# Editing a minibinder against an IS66 transposase domain

The target was a transposase IS66 central domain-containing protein from Bacillaceae, and the starting design was a 78-residue minibinder.

Target sequence: MNMTRRWLPVVEAATEEIETALLASKTLHVDETRTSLRVNGKNQWMHVASTAKATRYGLHRSRGKQATDDIGILPRYKGTMVHDAYSVYPMYREASHVCHAHHLRELRAYTELYGHS

Starting binder sequence: QYREAEIDVDVTEPPSKAEIGEAIAEEIKQQGIDRGRPIWLRIRLKSPKGKKRFRFIADVRVDPDGNLTIDVRNVRPQ

Co-folded model of the target and the binder:
């Protein structure tokens, strides 16, 4: 009896479905947060990329672009990223970017850093 | 085989997505999951005002450096 093989195709299909939904979404909410979890004495970072349908969490040792590249969504995303203007997100220049209004000071700094509107 | 886990999140406010992600990652590491086996997750939010329950399907992958990727299909609350 090969029960394991029947479960593997279902798992792979679900994984592809989630990744496809994230990449195809018109808007993608992205965030990063320091956690209390530690590996090798260092607090880990929780990266979040989410839509109404699905969320990818990445628990990673890095806060920066190495983590978002390794997680694999943001380098391929071409829709609109919604975020708090953390400096890594605008480095993904094939996407459009929207920042929250309550981060207006950071939005102004982002505009000065990445170009003239 | 899917594993089934039930995670209690004690909060005074609705948790952020990052707080939910941290709770999931803590449970995965506590269970000693070393491969991206699928997990049926049942999350209960406990607060002074009451309980809400959510069901998720989560796919977990661990890379050689120990970084976790957790894909969750969002579902409606029960």
């Amino acid at each position: 009896m090969n029960m394991t093989r029947r479960w593997l195709p279902v798992v792979e299909a679900a994984t592809e479905e989630i990744e496809t939904a994230l990449l195809a979404s018109k808007t993608l909410h992205v965030d990063e947060t320091r956690t209390s979890l530690r590996v090798n004495g260092k607090n880990q970072w929780m990266h979040v990329a989410s839509t109404a349908k699905a969320t990818r969490y990445g628990l990673h040792r890095s806060r920066g672009k190495q983590a978002t590249d390794d997680i694999g969504i943001l380098p391929r995303y071409k829709g609109t990223m919604v975020h708090d203007a953390y400096s890594v997100y605008p480095m993904y220049r094939e996407a459009s970017h929207v920042c929250h209004a309550h981060h207006l000071r950071e939005l102004r700094a982002y505009t000065e850093l990445y170009g003239h509107s | 085989q899917y594993r089934e886990a039930e995670i209690d999140v004690d909060v005074t406010e609705p948790p952020s997505k990052a707080e939910i992600g941290e709770a999931i990652a803590e449970e995965i590491k506590q269970q000693g999951i070393d491969r991206g086996r699928p997990i049926w997750l049942r999350i209960r939010l406990k607060s002074p005002k009451g309980k809400k329950r959510f069901r998720f399907i989560a796919d977990v992958r661990v890379d050689p450096d120990g970084n976790l990727t957790i894909d969750v299909r969002n579902v409606r609350p029960q």

All structures and outcomes here were computed, so even plausible effects on binding remain unmeasured predictions.

The binder's strand 4 paired with a target strand, with binder L68, I70 and V72 making backbone hydrogen bonds to target L59, Y57 and T55, respectively. Binder helix 1 lay across target Y57 and reached the target loop from T35 to L37. Elsewhere, binder P38 and D59 met a target helix at V11 and T15.

Each step edited the parent, meaning the best design up to that point. All edits were to the binder.

## Helix 1 and the edges of the sheet

Step 1 combined A25V, D59V and G66D, and predicted binding was enhanced. In helix 1, A25 had only grazed target L37, M46 and L59, whereas valine settled against L37 and L59. In strand 3, D59V traded a hydrogen bond to target T15 for light contact with V11, A14 and T15, and in strand 4 the new D66 reached target V39. Binder K17 and K29 gained hydrogen bonds and W40 met target V10, while binder E22 lost its hold on target T35 and S36. Better nonpolar packing may have helped, though no edit could be credited separately. This design became the parent.

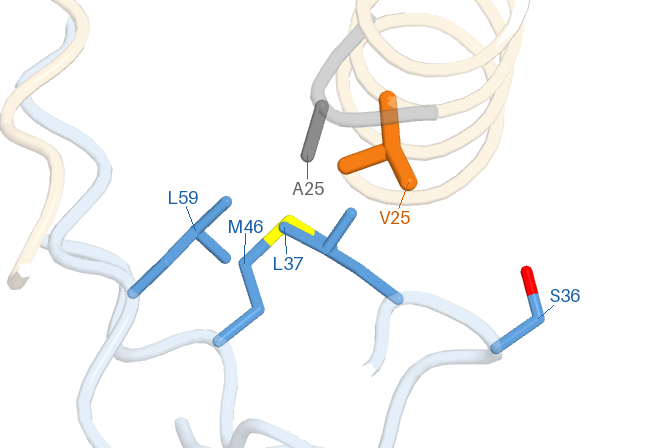
A25V near target S36, L37, M46 and L59, with the old side chain gray, the new one orange and target residues blue. Throughout, dashed lines are the polar contacts of just the one model drawn; the discussion ignores those that don't recur across predictions.

In step 2, D71E appeared to leave the binder far worse at binding in the model. D71, on strand 4, had rested against target I18 and formed a salt bridge with target R56. Glutamate kept the charge, yet the complex could no longer be placed reliably, suggesting that the shorter reach of aspartate mattered.

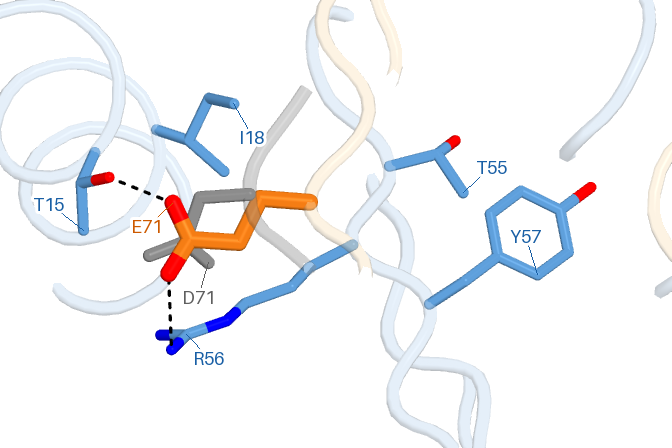
D71E with target T15, I18, T55, R56 and Y57.

Step 3, K17G, likely lost to the parent on predicted binding. This helix 1 lysine had lain against target S50 and hydrogen-bonded to target T55 and the backbone of T51. Glycine retained only the backbone bond to target Y57, and binder P38 also lost contact with target V11. Removing the side-chain contacts probably explained the loss, perhaps along with glycine's poor helix propensity.

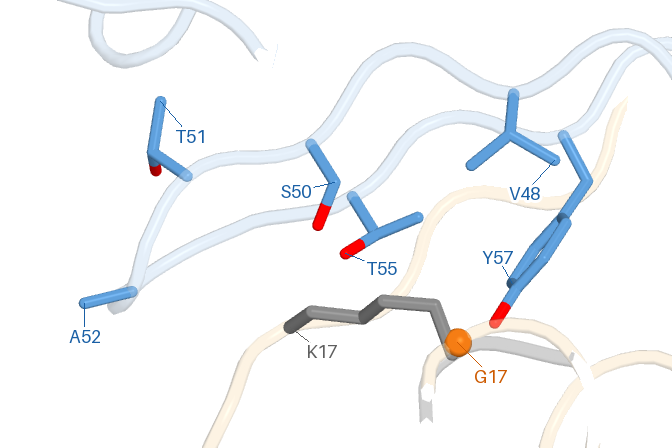
K17G with target V48, S50, T51, A52, T55 and Y57.

With Y2F, I20L and R61T applied in step 4, binding was predicted to be reduced. Near the N-terminus, F2 brushed target W7, where tyrosine had made no lasting contact. Position 20 in helix 1 grazed target Y57 both before and after. In strand 3, R61T removed a positive charge from beside target R56, which might have been expected to help. The contacts did not explain the decline.

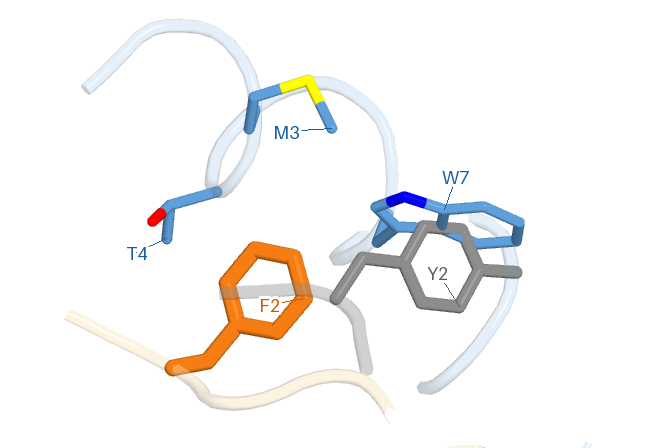
Y2F with target M3, T4 and W7, the old binder laid onto the new pose.

## Strand 4 and the binder's loops

In step 5, V25I, N67Y and I70W appeared to make the modelled binder much worse at binding. I25 kept valine's contacts with target L37 and L59. On strand 4, Y67 gave up a hydrogen bond to target H60 for one to the backbone of target D70, while W70 still lay against target Y57 and L59. Binder K17 and K29, however, lost their bonds to target T51 and S36. The added bulk may have shifted helix 1.

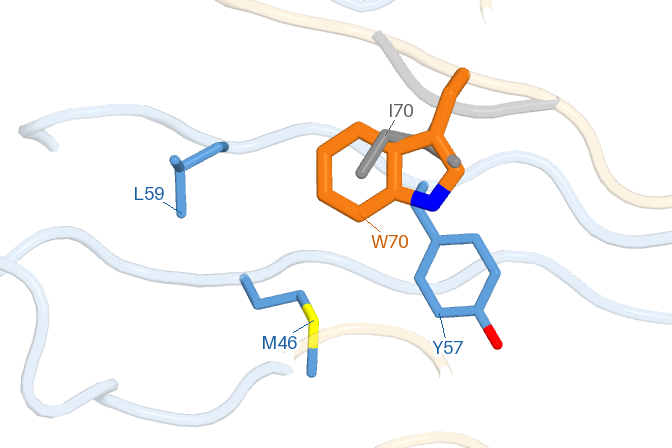
I70W with target M46, Y57 and L59.

Step 6, D65Y, likely tied with the parent on predicted binding and was not kept. This loop aspartate had formed a salt bridge with target R61 in the starting design, but had no persistent contact in the parent. Tyrosine found none either, consistent with the neutral result.

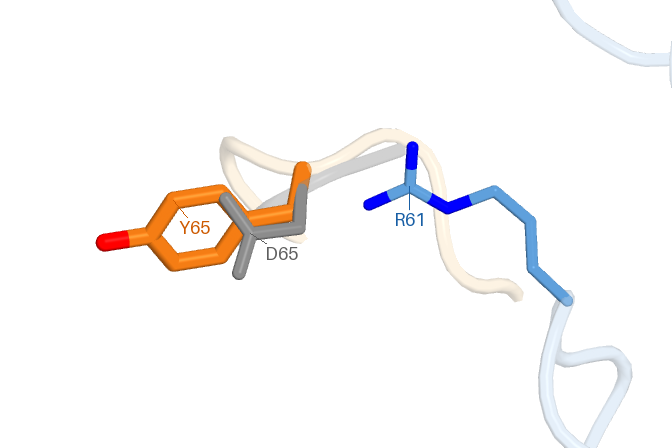
D65Y with target R61.

With V25I, L68K and D71E applied in step 7, predicted binding fell sharply. No dependable placement emerged to show the new contacts. L68K put a charge where leucine had lain against target L59, and V25I enlarged another residue touching L59. Since D71E alone had been very costly, the result said little about either companion edit.

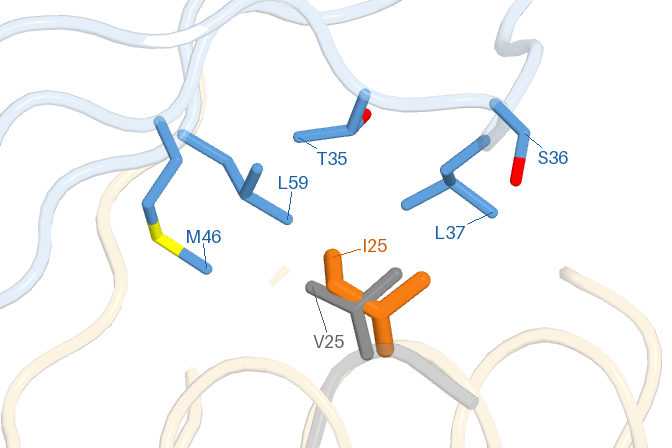
V25I with target T35, S36, L37, M46 and L59.

In step 8, Q1M, P38K and V72I appeared to leave the binder far worse at binding in the model. M1 lost glutamine's faint contact with target W7, and K38 lost proline's contact with target V11. On strand 4, I72 kept its backbone bond and its contact with target Y57, and added packing against T55. Binder K17 lost its bond to target T51. Replacing a rigid, nonpolar loop residue with lysine was one possible cause, but it was not tested alone.

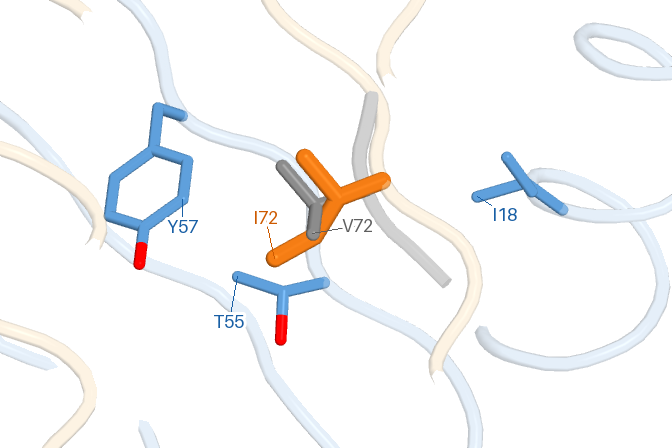
V72I with target I18, T55 and Y57.

Step 9, I70L, likely lost to the parent by a wide margin on predicted binding. Isoleucine had backbone-bonded to target Y57 and nestled against Y57 and L59. With leucine, the model could not settle on a binding arrangement. The two are equally large and similarly hydrophobic, so shape probably mattered: isoleucine branches at the beta carbon, which also favors strands.

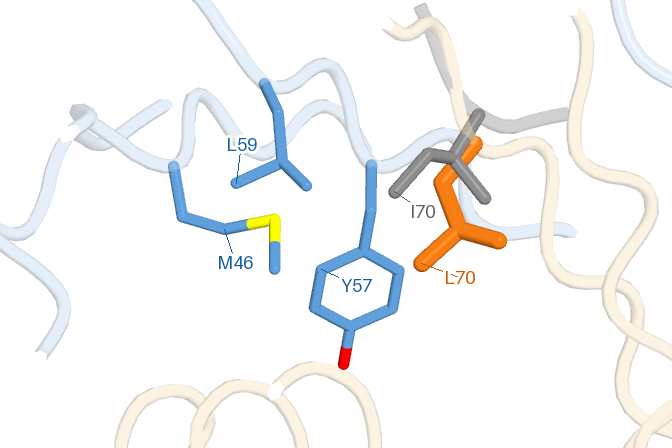
I70L with target M46, Y57 and L59.

With Y2L applied in step 10, predicted binding was maintained, and the parent stayed. Neither residue held a lasting contact with the target. Binder P38 picked up target W7, without evident benefit.

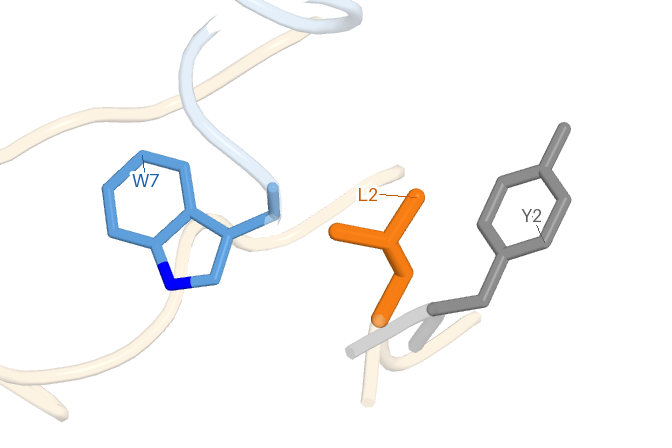
Y2L with target W7.

## Around target Y57 and L59

In step 11, L68M appeared to leave the modelled binder no better or worse at binding, and it was not adopted. Methionine preserved both the backbone bond and the side-chain contact with target L59, while binder I20 drew against target Y57. A flexible hydrophobic side chain evidently could stand in for leucine.

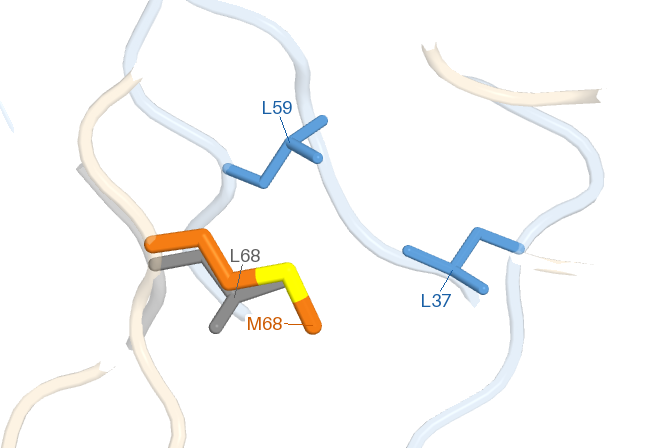
L68M with target L37 and L59.

Step 12, G21N, likely lost heavily to the parent on predicted binding. The helix 1 glycine had made a backbone hydrogen bond to target Y57. Asparagine contacted target M46 and Y57 and hydrogen-bonded to Y57, and binder I24 and N74 also gained contacts. Binder K17, though, lost its interactions with target S50, T51 and Y57. A side chain at position 21 probably kept the helix from lying close, at a cost the new contacts could not repay.

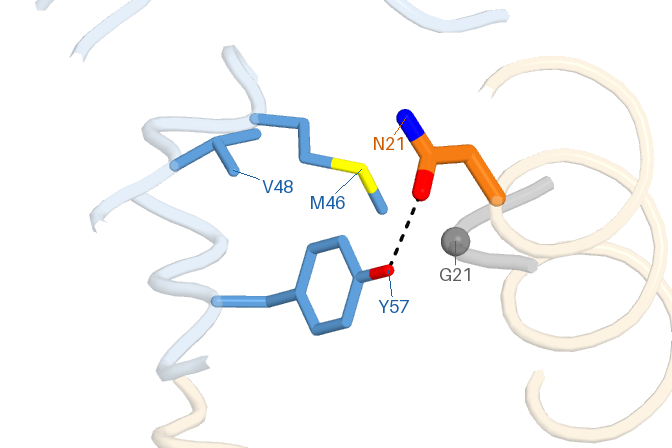
G21N with target M46, V48 and Y57.

With K29H, L68F and I70D applied in step 13, predicted binding was greatly reduced. The complex was too uncertain for its contacts to be read. K29H replaced the helix lysine that had bonded to target S36 and leaned on L37, and L68F added a ring beside target L59. I70D put a charge into the nonpolar site at target Y57 and L59, a plausible but unisolated cause.

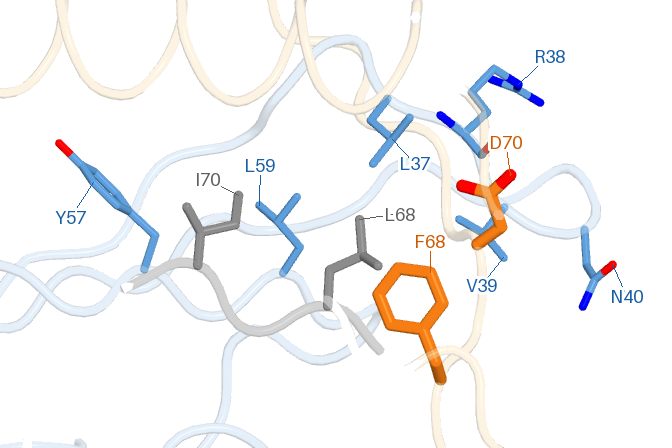
I70D and L68F with target L37, R38, V39, N40, Y57 and L59, the variant laid onto the earlier design's pose.

In step 14, L68I appeared to leave the binder better at binding in the model. Isoleucine made the same backbone bond and side-chain contact with target L59, so the contacts did not explain the gain. Its beta branching, which leucine and methionine lack, may have steadied strand 4. This design became the parent.

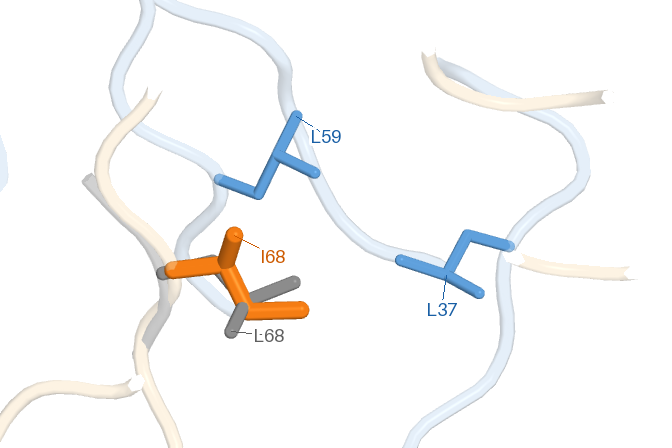
L68I with target L37 and L59.

## The helix face and the loop at binder P38

Step 15, V25M, likely lost to the parent on predicted binding. Valine in this parent had rested on target L59, and methionine reached target T35 and L37 as well. Binder Y2 met target W7, but binder I70 lost contact with target L59. The longer side chain may have disturbed the packing beside the paired strands.

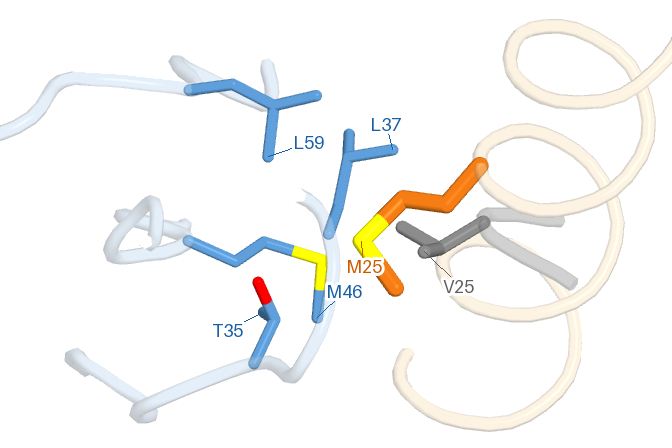
V25M with target T35, L37, M46 and L59.

With G21E, E22I and K29P applied to helix 1 in step 16, predicted binding dropped steeply. No trustworthy complex emerged. Glutamate added bulk where glycine had approached target Y57, and isoleucine replaced a residue that only skimmed target M46. Proline removed the lysine serving target S36 and L37 and may have distorted the helix. Their separate effects were unknown.

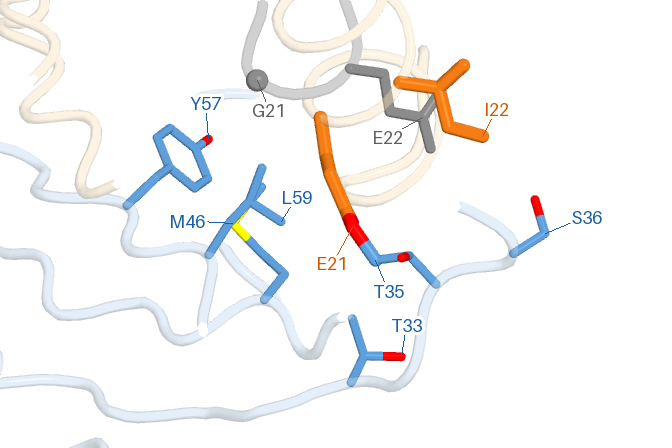
G21E and E22I with target T33, T35, S36, M46, Y57 and L59.

In step 17, R37T, P38M and I70W appeared to make the modelled binder far worse at binding. Its position on the target was left unresolved. Loop residue R37 had made no regular contact, but P38 had rested on target V11, and I70 on target Y57 and L59. The loss fitted earlier results involving positions 38 and 70, without singling out either.

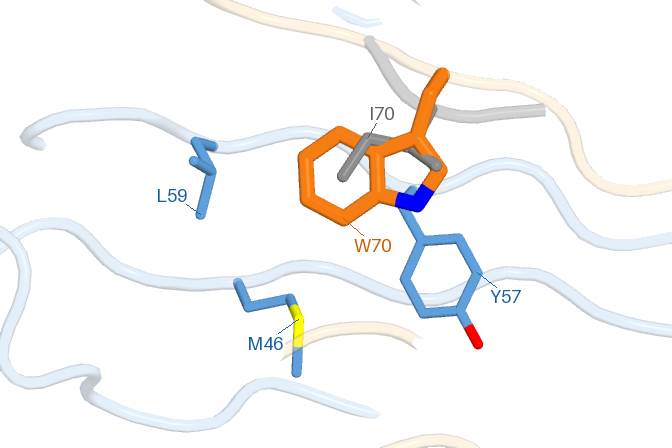
I70W with target M46, Y57 and L59.

## The interface as a whole

The best design came from step 14 and carried A25V, D59V, G66D and L68I. Its modelled interface was confident, and it was predicted to bind far better than the starting design.

Final binder sequence: QYREAEIDVDVTEPPSKAEIGEAIVEEIKQQGIDRGRPIWLRIRLKSPKGKKRFRFIAVVRVDPDDNITIDVRNVRPQ

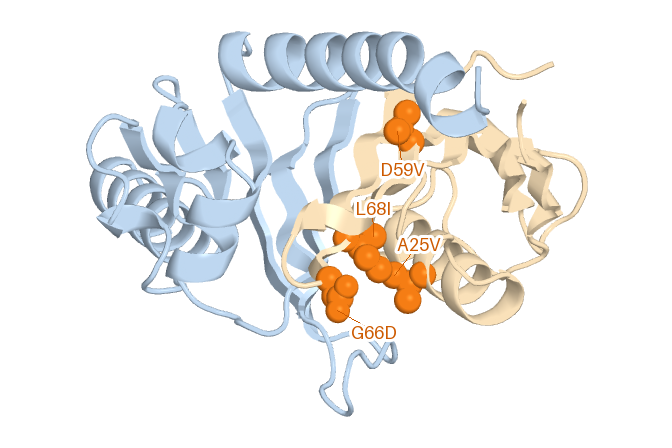
The final complex, with the target pale blue, the binder pale orange and side chains that differ from the start as orange spheres.

The predictions favored a binder strand paired along target T55 to L59, with beta-branched hydrophobic side chains facing Y57 and L59. Isoleucine was preferred at binder positions 68 and 70, alongside the retained V72. Position 71 suited a short aspartate, salt-bridged to target R56.

On binder helix 1, they favored glycine at 21 over target Y57, a compact valine at 25 against target L59, and lysine at 17 reaching target S50 and T51. Binder K29 held the target's S36 and L37, while binder P38, W40 and V59 covered the nonpolar helix face at target V10, V11 and A14, though none of these was edited alone. Binder positions 2 and 65 tolerated the single edits tried.

The predictions argued against adding a side chain at binder position 21, removing the one at 17, or lengthening those at 25 and 71, and against even a leucine at 70. Around target Y57 and L59, close fit appeared to matter more than extra contacts.